# Side-chain substitutions in a minibinder against a MoaD/ThiS family protein

An exposed strand edge asks for backbone hydrogen bonds, nonpolar side chains favor shelter from water, and glutamates need water or polar partners. This site on the MoaD/ThiS family protein of Caldinitratiruptor microaerophilus posed all three problems together to a 90-residue minibinder. All structures and binding outcomes described here were computed rather than measured.

Target sequence: MVIRLHGDLARAAGEHTARLSLESPLTVREVVTVLRGLYPGLGVGLDGRAGRVVVLRNRLPCLLDDPVTDGDLLDLIPEEP

Starting binder sequence: MIYEVRPPLPVGGAIILEAEPTPEGVTVTITIELPDETRRFSIAIPSEDGAGRIVRALALPYLPPREASALAERFRRATARAARESRRLQ

Predicted structure:
Amino acid sequence: MVIRLHGDLARAAGEHTARLSLESPLTVREVVTVLRGLYPGLGVGLDGRAGRVVVLRNRLPCLLDDPVTDGDLLDLIPEEP
Amino acid sequence: MIYEVRPPLPVGGAIILEAEPTPEGVTVTITIELPDETRRFSIAIPSEDGAGRIVRALALPYLPPREASALAERFRRATARAARESRRLQ
Repeated sequence: MVIRLHGDLARAAGEHTARLSLESPLTVREVVTVLRGLYPGLGVGLDGRAGRVVVLRNRLPCLLDDPVTDGDLLDLIPEEP
Repeated sequence: MIYEVRPPLPVGGAIILEAEPTPEGVTVTITIELPDETRRFSIAIPSEDGAGRIVRALALPYLPPREASALAERFRRATARAARESRRLQ
């Protein structure tokens, strides 16, 4: 699967795109947890924008408990204050 | 060569951690086997510290914090060994 990091999230991560290979479904929450561990600067960005990051799954809004499969595309988009 | 760590979980099942050296770097595979489900994914890891952080975060729902941190440190060391082997493949 592919995760695109937008705006200041890309700056905090140092990359615009992350990739995971899923052999079983994960939740959106689990994917975000992996990303926070992979990119420690991302955790600071997310904490500073608590509740202000929109997650799109295949260009549609999604919930943290929604399942994600290997063919999915996630976009993490910081909301403007 | 695959480097792995495999602690038993108190609730039954296991966390299986694999670090495989490749010419491009290290591929980490994390498997969480529970009595009624299995979660499994792989990622190209840029550093062994990242591998440790991921493992700790994913282990916390299943292990006390001290045990999750010890598992993370064991895997960070295993990933570091895989990273050294990966450099020899180039």

In the starting model, the binder's fourth strand, including Thr38 to Ile43, paired with the target's backbone at Ser21, Glu23 and Ser24. The binder's first helix placed Arg53 and Ile54 against the target helix bearing Val34, Gly37 and Leu38. A script chose the substitutions, and each variant was built from and compared with the working design, the best sequence up to that point.

1. In the S42A, L58V variant, the predicted bond with the target was far weaker than in the starting design. Binder strand position 42 kept its backbone hydrogen bond to target Ser21. On the binder helix, Leu58 had grazed target Thr33 and Val34, whereas valine reached only Val34, and binder Pro46 lost its packing against target Leu38. Poorer coverage of the target helix may have contributed, but neither substitution was isolated.

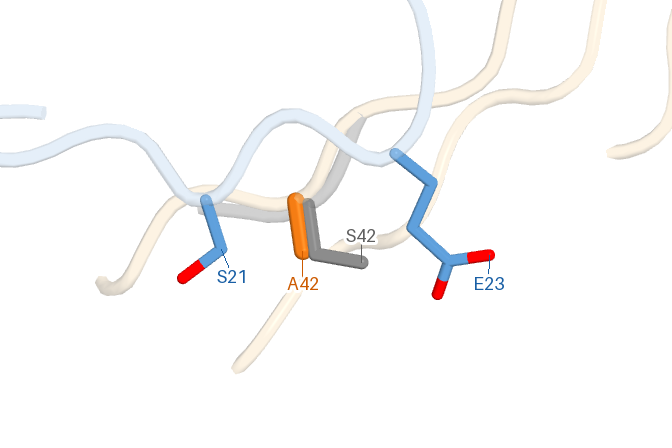
Binder substitution S42A, with the old side chain in gray, the new one in orange and target Ser21 and Glu23 in blue. Dashes in these pictures mark polar contacts in a single prediction; a bond that most other predictions lack is treated as absent in the text.

2. Variant R39N, assessed against the target, showed a large loss in predicted affinity. Arg39 on the binder strand had lain against target Leu26 and Glu30, forming a salt bridge with the latter. The short, neutral asparagine kept only the Leu26 contact, suggesting that this position needed reach and positive charge.

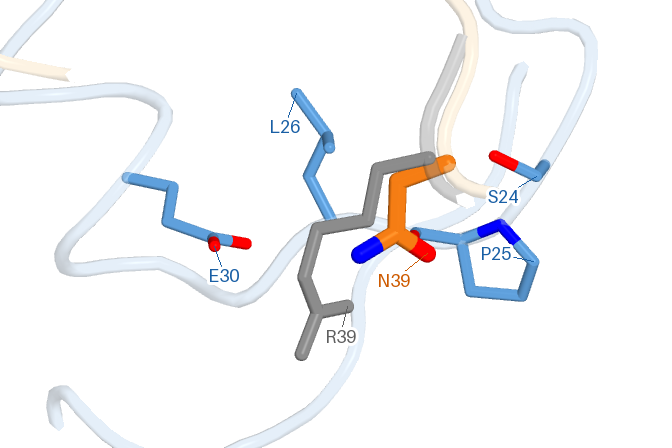
R39N beside target Leu26 and Glu30.

3. In simulations of the complex, the I43V variant was predicted to bind more favorably than the working design. Valine, one carbon smaller and likewise suited to a strand, preserved the contacts with target Leu20 and Leu38, while binder Pro46 eased away from that same Leu38. These contacts did not explain the gain. I43V was carried forward.

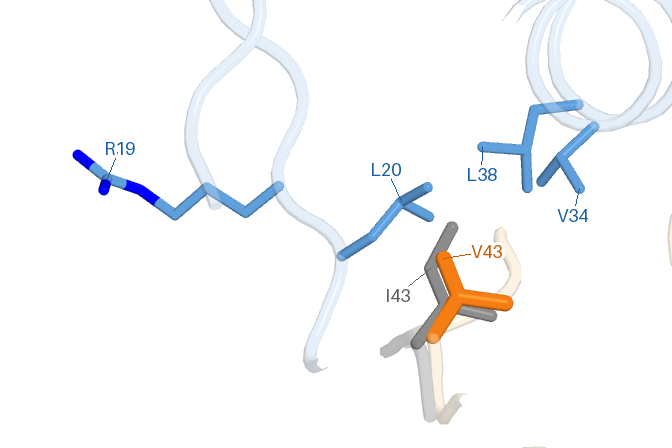
I43V beside target Leu20, Val34 and Leu38.

4. The I54V variant was expected to show much weaker binding than the working design. Ile54 on the binder helix had covered target Val34, Gly37 and Leu38, but valine fell short of Val34. Binder Leu58 took up contact there, while binder Thr38 lost its hydrogen bond to target Ser24. In this background, the shorter side chain may have unsettled both helix and strand.

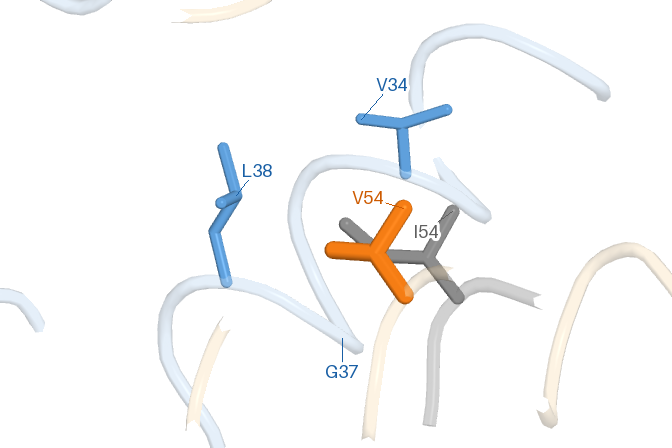
I54V facing target Val34, Gly37 and Leu38.

5. In the R39K variant, the modelled bond with the target was stronger than in the working design. Lysine retained arginine's packing against target Leu26 and Glu30, along with the Glu30 salt bridge. Both side chains offer a positive charge on a long stem, and the contacts left the preference for lysine unexplained. R39K joined the working design.

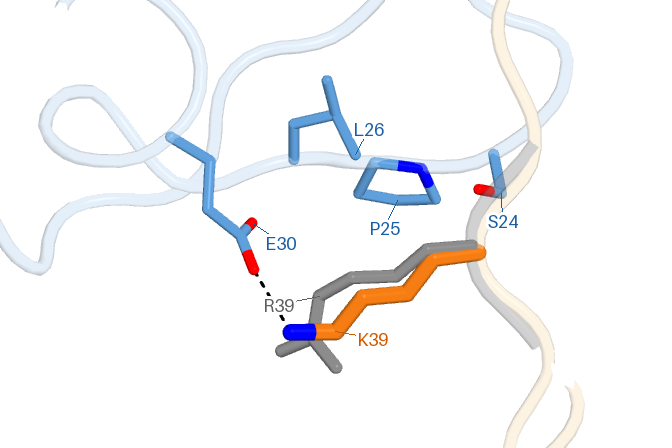
R39K near target Leu26 and Glu30.

6. Variant K39R, S42A gave a loss in computed affinity. The binder strand kept its salt bridge to target Glu30 and its backbone bond to target Ser21. Undoing the preceding substitution probably accounted for at least part of the loss, though the effect of removing the serine hydroxyl could not be separated.

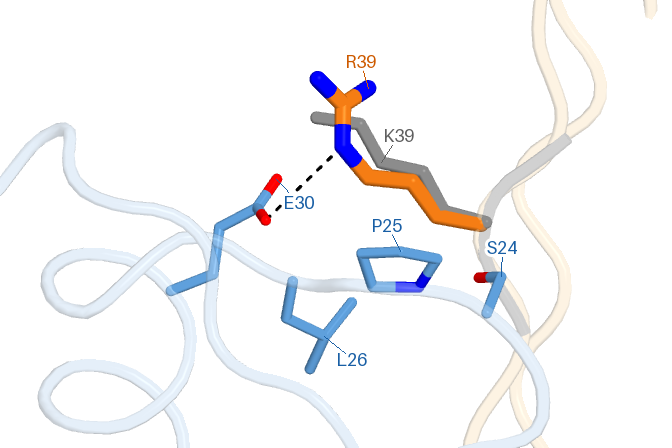
K39R with target Pro25, Leu26 and Glu30.

7. In the simulated complex, the V43P variant was computed to bind far less favorably than the working design. Proline still touched target Leu20 but gave up Leu38, and binder Leu58 left target Thr33. New contacts from binder Phe41 to target Leu20 and from binder Ala44 to target Arg19 did not compensate. Proline lacks an amide hydrogen and restricts the backbone, so it plausibly distorted the strand.

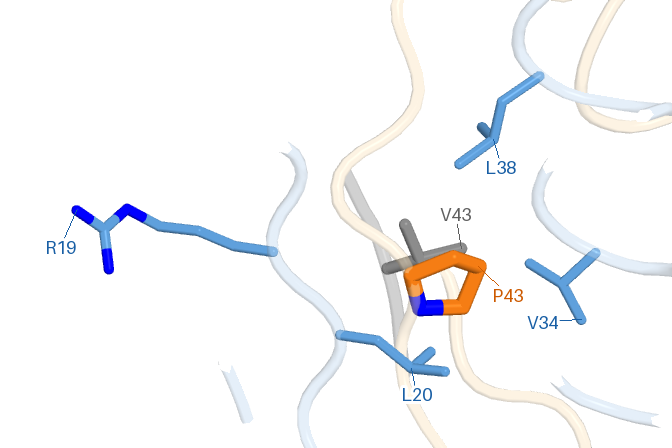
V43P among target Arg19, Leu20 and Leu38.

8. The K39H, I45Y variant was predicted to bind much more weakly than the working design. Histidine exchanged lysine's packing and its salt bridge with target Glu30 for a hydrogen bond to the backbone of target Pro25. In the binder loop, Ile45 had rested on target Leu38, but tyrosine found no lasting partner. Binder Leu58 also lost target Thr33. Either substitution could have been costly.

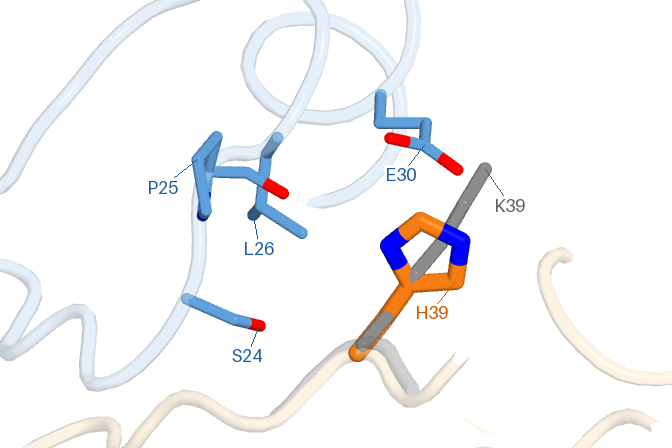
K39H beside target Pro25, Leu26 and Glu30.

9. In the R40D, I54L variant, the computed bond with the target was far weaker than in the working design. Aspartate preserved the strand's backbone bonds but replaced the salt bridge to target Glu23 with a pairing of like charges. Leucine held target Val34 while losing Gly37 and Leu38, and binder Leu58 shifted from target Thr33 to Val34. Repulsion and poorer packing were both plausible causes.

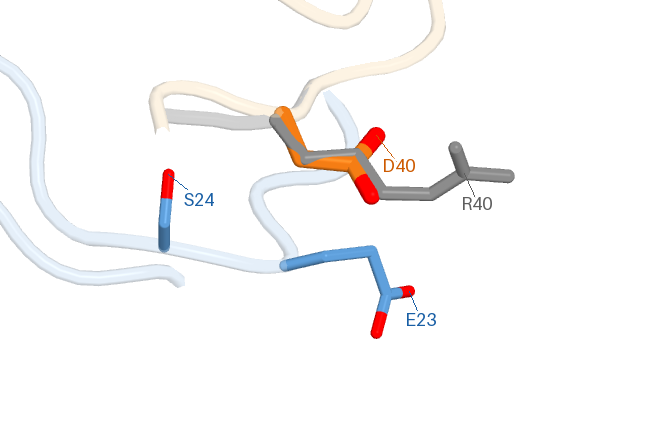
R40D next to target Glu23 and Ser24.

10. Variant I54L, evaluated alone, showed a loss in predicted affinity. Leucine again touched only target Val34, and binder Leu58 shifted as before. Since leucine and isoleucine are the same size, the position of the branch apparently mattered for covering target Gly37 and Leu38. The loss was milder than in variant 9, implying that R40D had added its own penalty there.

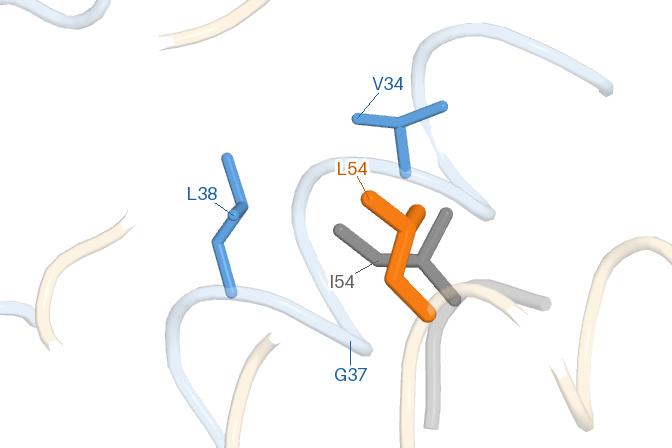
I54L opposite target Val34, Gly37 and Leu38.

11. In simulations, the K39H, S42K variant was predicted to bind much less favorably than the working design. Binder His39 touched target Leu26 and hydrogen-bonded to Glu30, but the salt bridge was gone, as expected for a mostly neutral side chain. Binder Lys42 kept the backbone bond to target Ser21 and added a salt bridge to Glu23. The new ion pair seemingly could not replace the old one.

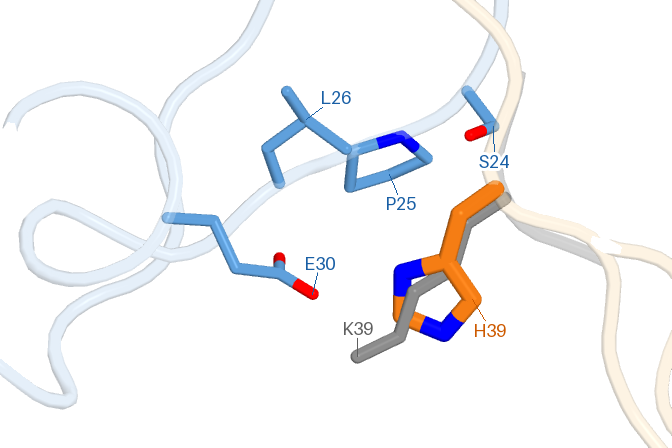
K39H near target Leu26 and Glu30.

12. The P7A, G50A variant was expected to show stronger binding than the working design. Position 7, in the binder's first strand, had no persistent target contact before or after. On the binder helix, Gly50 had brushed target Gly37, and alanine also brushed Leu38. Alanine generally suits a helix better than glycine and a strand better than proline, so either substitution might have steadied the fold. Both were carried forward.

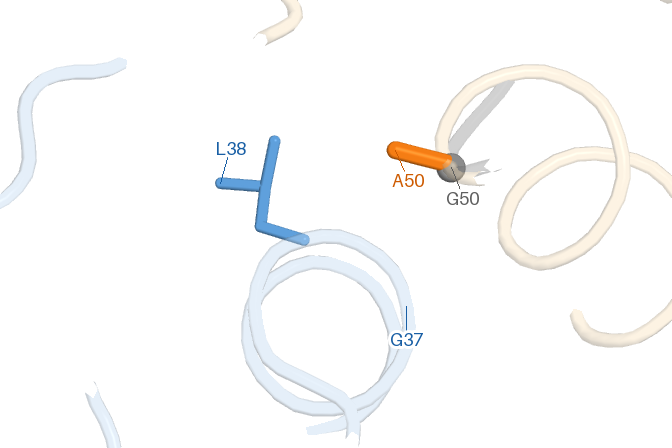
G50A beside target Gly37 and Leu38.

13. In the V43F, I54K variant, the predicted bond with the target was much weaker than in the working design. Phenylalanine still met target Leu20 and Leu38, while lysine lost target Val34 and hydrogen-bonded to the Leu38 backbone. Binder Arg53 let go of target Gly37, binder Leu58 moved from target Thr33 to Val34, and binder Lys39 gained packing on target Leu26. Extra bulk, a charge on a nonpolar patch, or both may have displaced the helix.

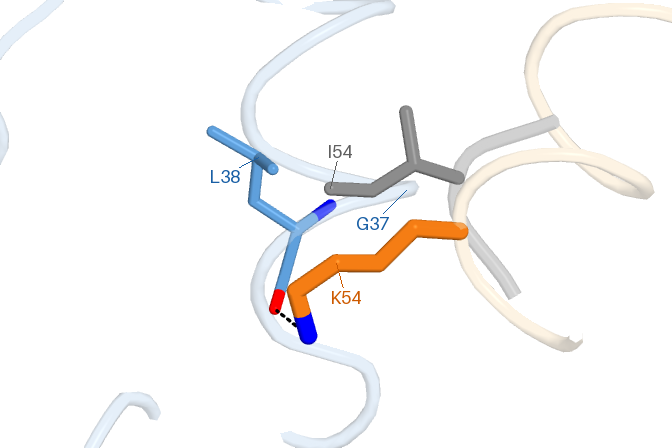
I54K near target Gly37 and Leu38, with the old binder laid onto the new pose.

14. Variant P46S showed essentially no change in computed affinity. Pro46 in the binder loop had only skimmed target Leu38, and serine made no sustained contact. So marginal an interaction was apparently dispensable, and the working design stayed as it was.

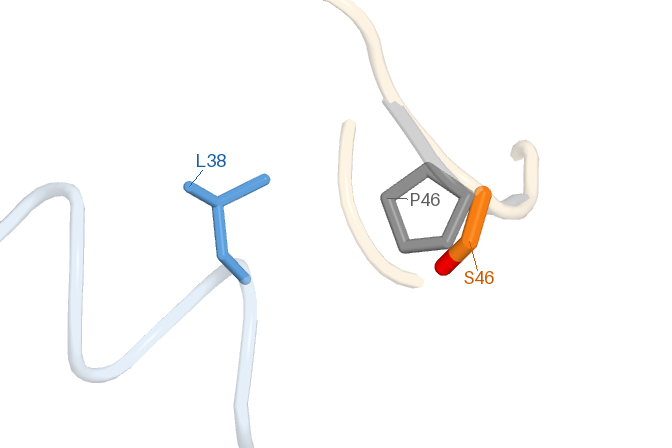
P46S beside target Leu38.

15. In the modelled complex, the S42K variant was predicted to bind about as favorably as the working design. Lysine maintained the backbone bond to target Ser21 and again formed a salt bridge with Glu23, whose benefit may have been offset by the cost of shedding water. S42K was not kept, but its neutrality pointed to K39H as the likelier cause of the loss in variant 11.

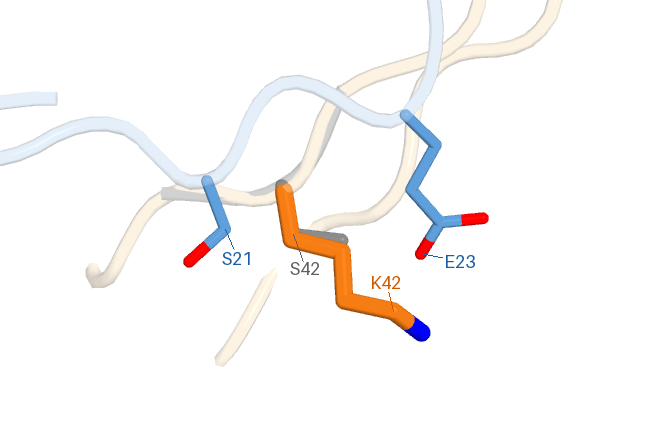
S42K with target Ser21 and Glu23.

16. The F41Y, S42N variant was predicted to show weaker binding than the working design. Tyrosine occupied phenylalanine's place against target Leu22, Leu26 and Val34, asparagine kept the backbone bond to target Ser21, and binder Lys39 gained contact with target Leu26. No lost contact explained the result. A hydroxyl among nonpolar side chains could have been unfavorable, but F41Y was not tested alone.

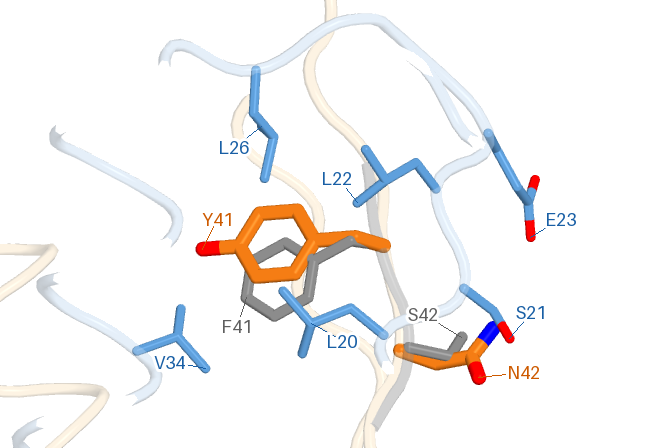
F41Y and S42N among target Ser21, Leu22, Leu26 and Val34.

17. In the R40N variant, the modelled bond with the target was about as strong as in the working design. Asparagine gave up the salt bridge to target Glu23 but retained the packing there and the backbone bonds to Glu23 and Ser24. The earlier cost of aspartate therefore more likely came from its negative charge than from the missing bridge. The binder kept Arg40.

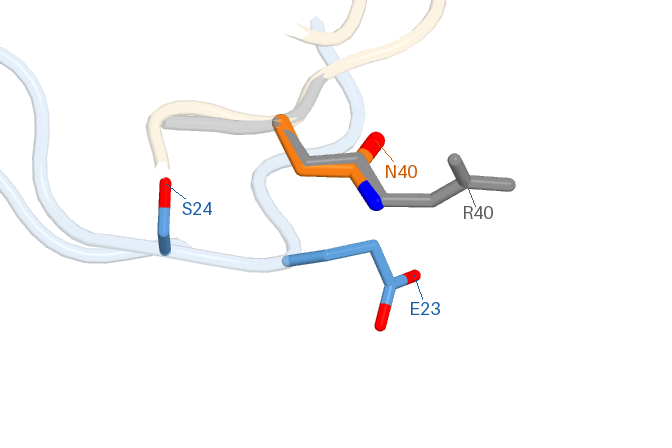
R40N beside target Glu23 and Ser24.

18. Variant S47T, I54V left predicted affinity about unchanged. Binder loop position 47 had no regular target contact with either side chain. Unlike in variant 4, valine reached target Val34 as well as Gly37 and Leu38, while binder Ile45 and Leu58 gained packing on target Leu38 and Val34, respectively. S47T or the substitutions adopted in between may have allowed this fit. The pair was not carried forward.

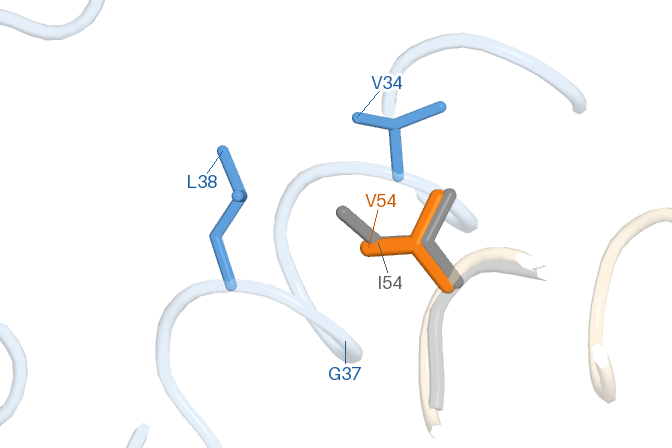
I54V with target Val34, Gly37 and Leu38.

19. In simulations, the R40K variant was computed to bind about as favorably as the working design. Lysine reproduced arginine's contacts with target Glu23 and Ser24, including the salt bridge. This fitted a strand position that contributed mainly through its backbone, and the substitution was not adopted.

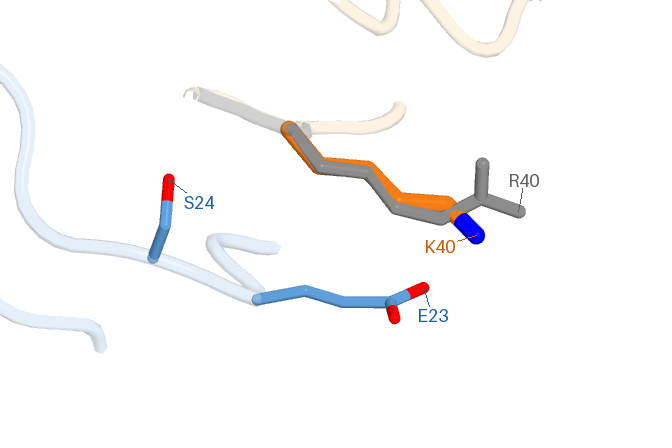
R40K near target Glu23 and Ser24.

The best design overall was variant 12, which carried P7A, R39K, I43V and G50A. It was predicted to bind far better than the starting design, and its interface was modelled with confidence.

Final binder sequence: MIYEVRAPLPVGGAIILEAEPTPEGVTVTITIELPDETKRFSVAIPSEDAAGRIVRALALPYLPPREASALAERFRRATARAARESRRLQ

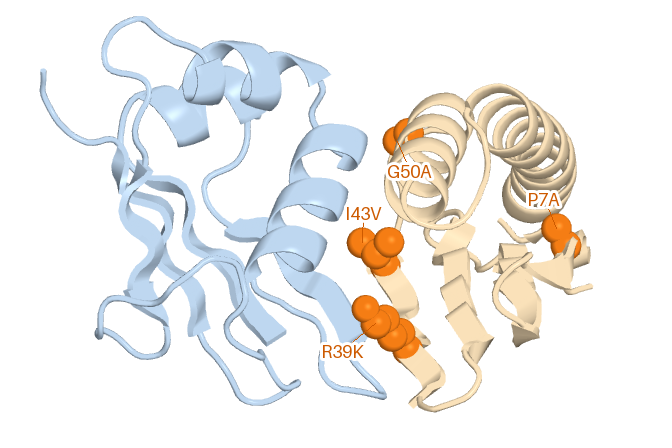
The whole final complex, with the target in pale blue, the binder in pale orange and the side chains that differ from the start as orange spheres.

For this target, the predictions favored a binder strand that paired through its backbone at positions 40 and 42, where some side-chain variation was tolerated and salt bridges to target Glu23 added little. Binder position 39 called for a long, positive side chain facing target Glu30, preferably lysine. The nonpolar interface rested on binder Phe41 against target Leu22, Leu26 and Val34, and on a compact valine at 43 against target Leu20 and Leu38.

On the binder helix, the predictions favored a beta-branched, nonpolar residue at 54 spanning target Val34, Gly37 and Leu38, a role isoleucine filled more reliably than valine. Beside it, binder Arg53 hydrogen-bonded to the backbone of target Gly37 and binder Leu58 covered target Thr33, while alanines at binder positions 7 and 50 helped as a pair. The predictions argued against asparagine at 39, proline at 43 and leucine at 54. Less certainly, because they appeared only alongside other substitutions, they also disfavored histidine at 39, aspartate at 40, tyrosine at 41 or 45, phenylalanine at 43 and lysine at 54.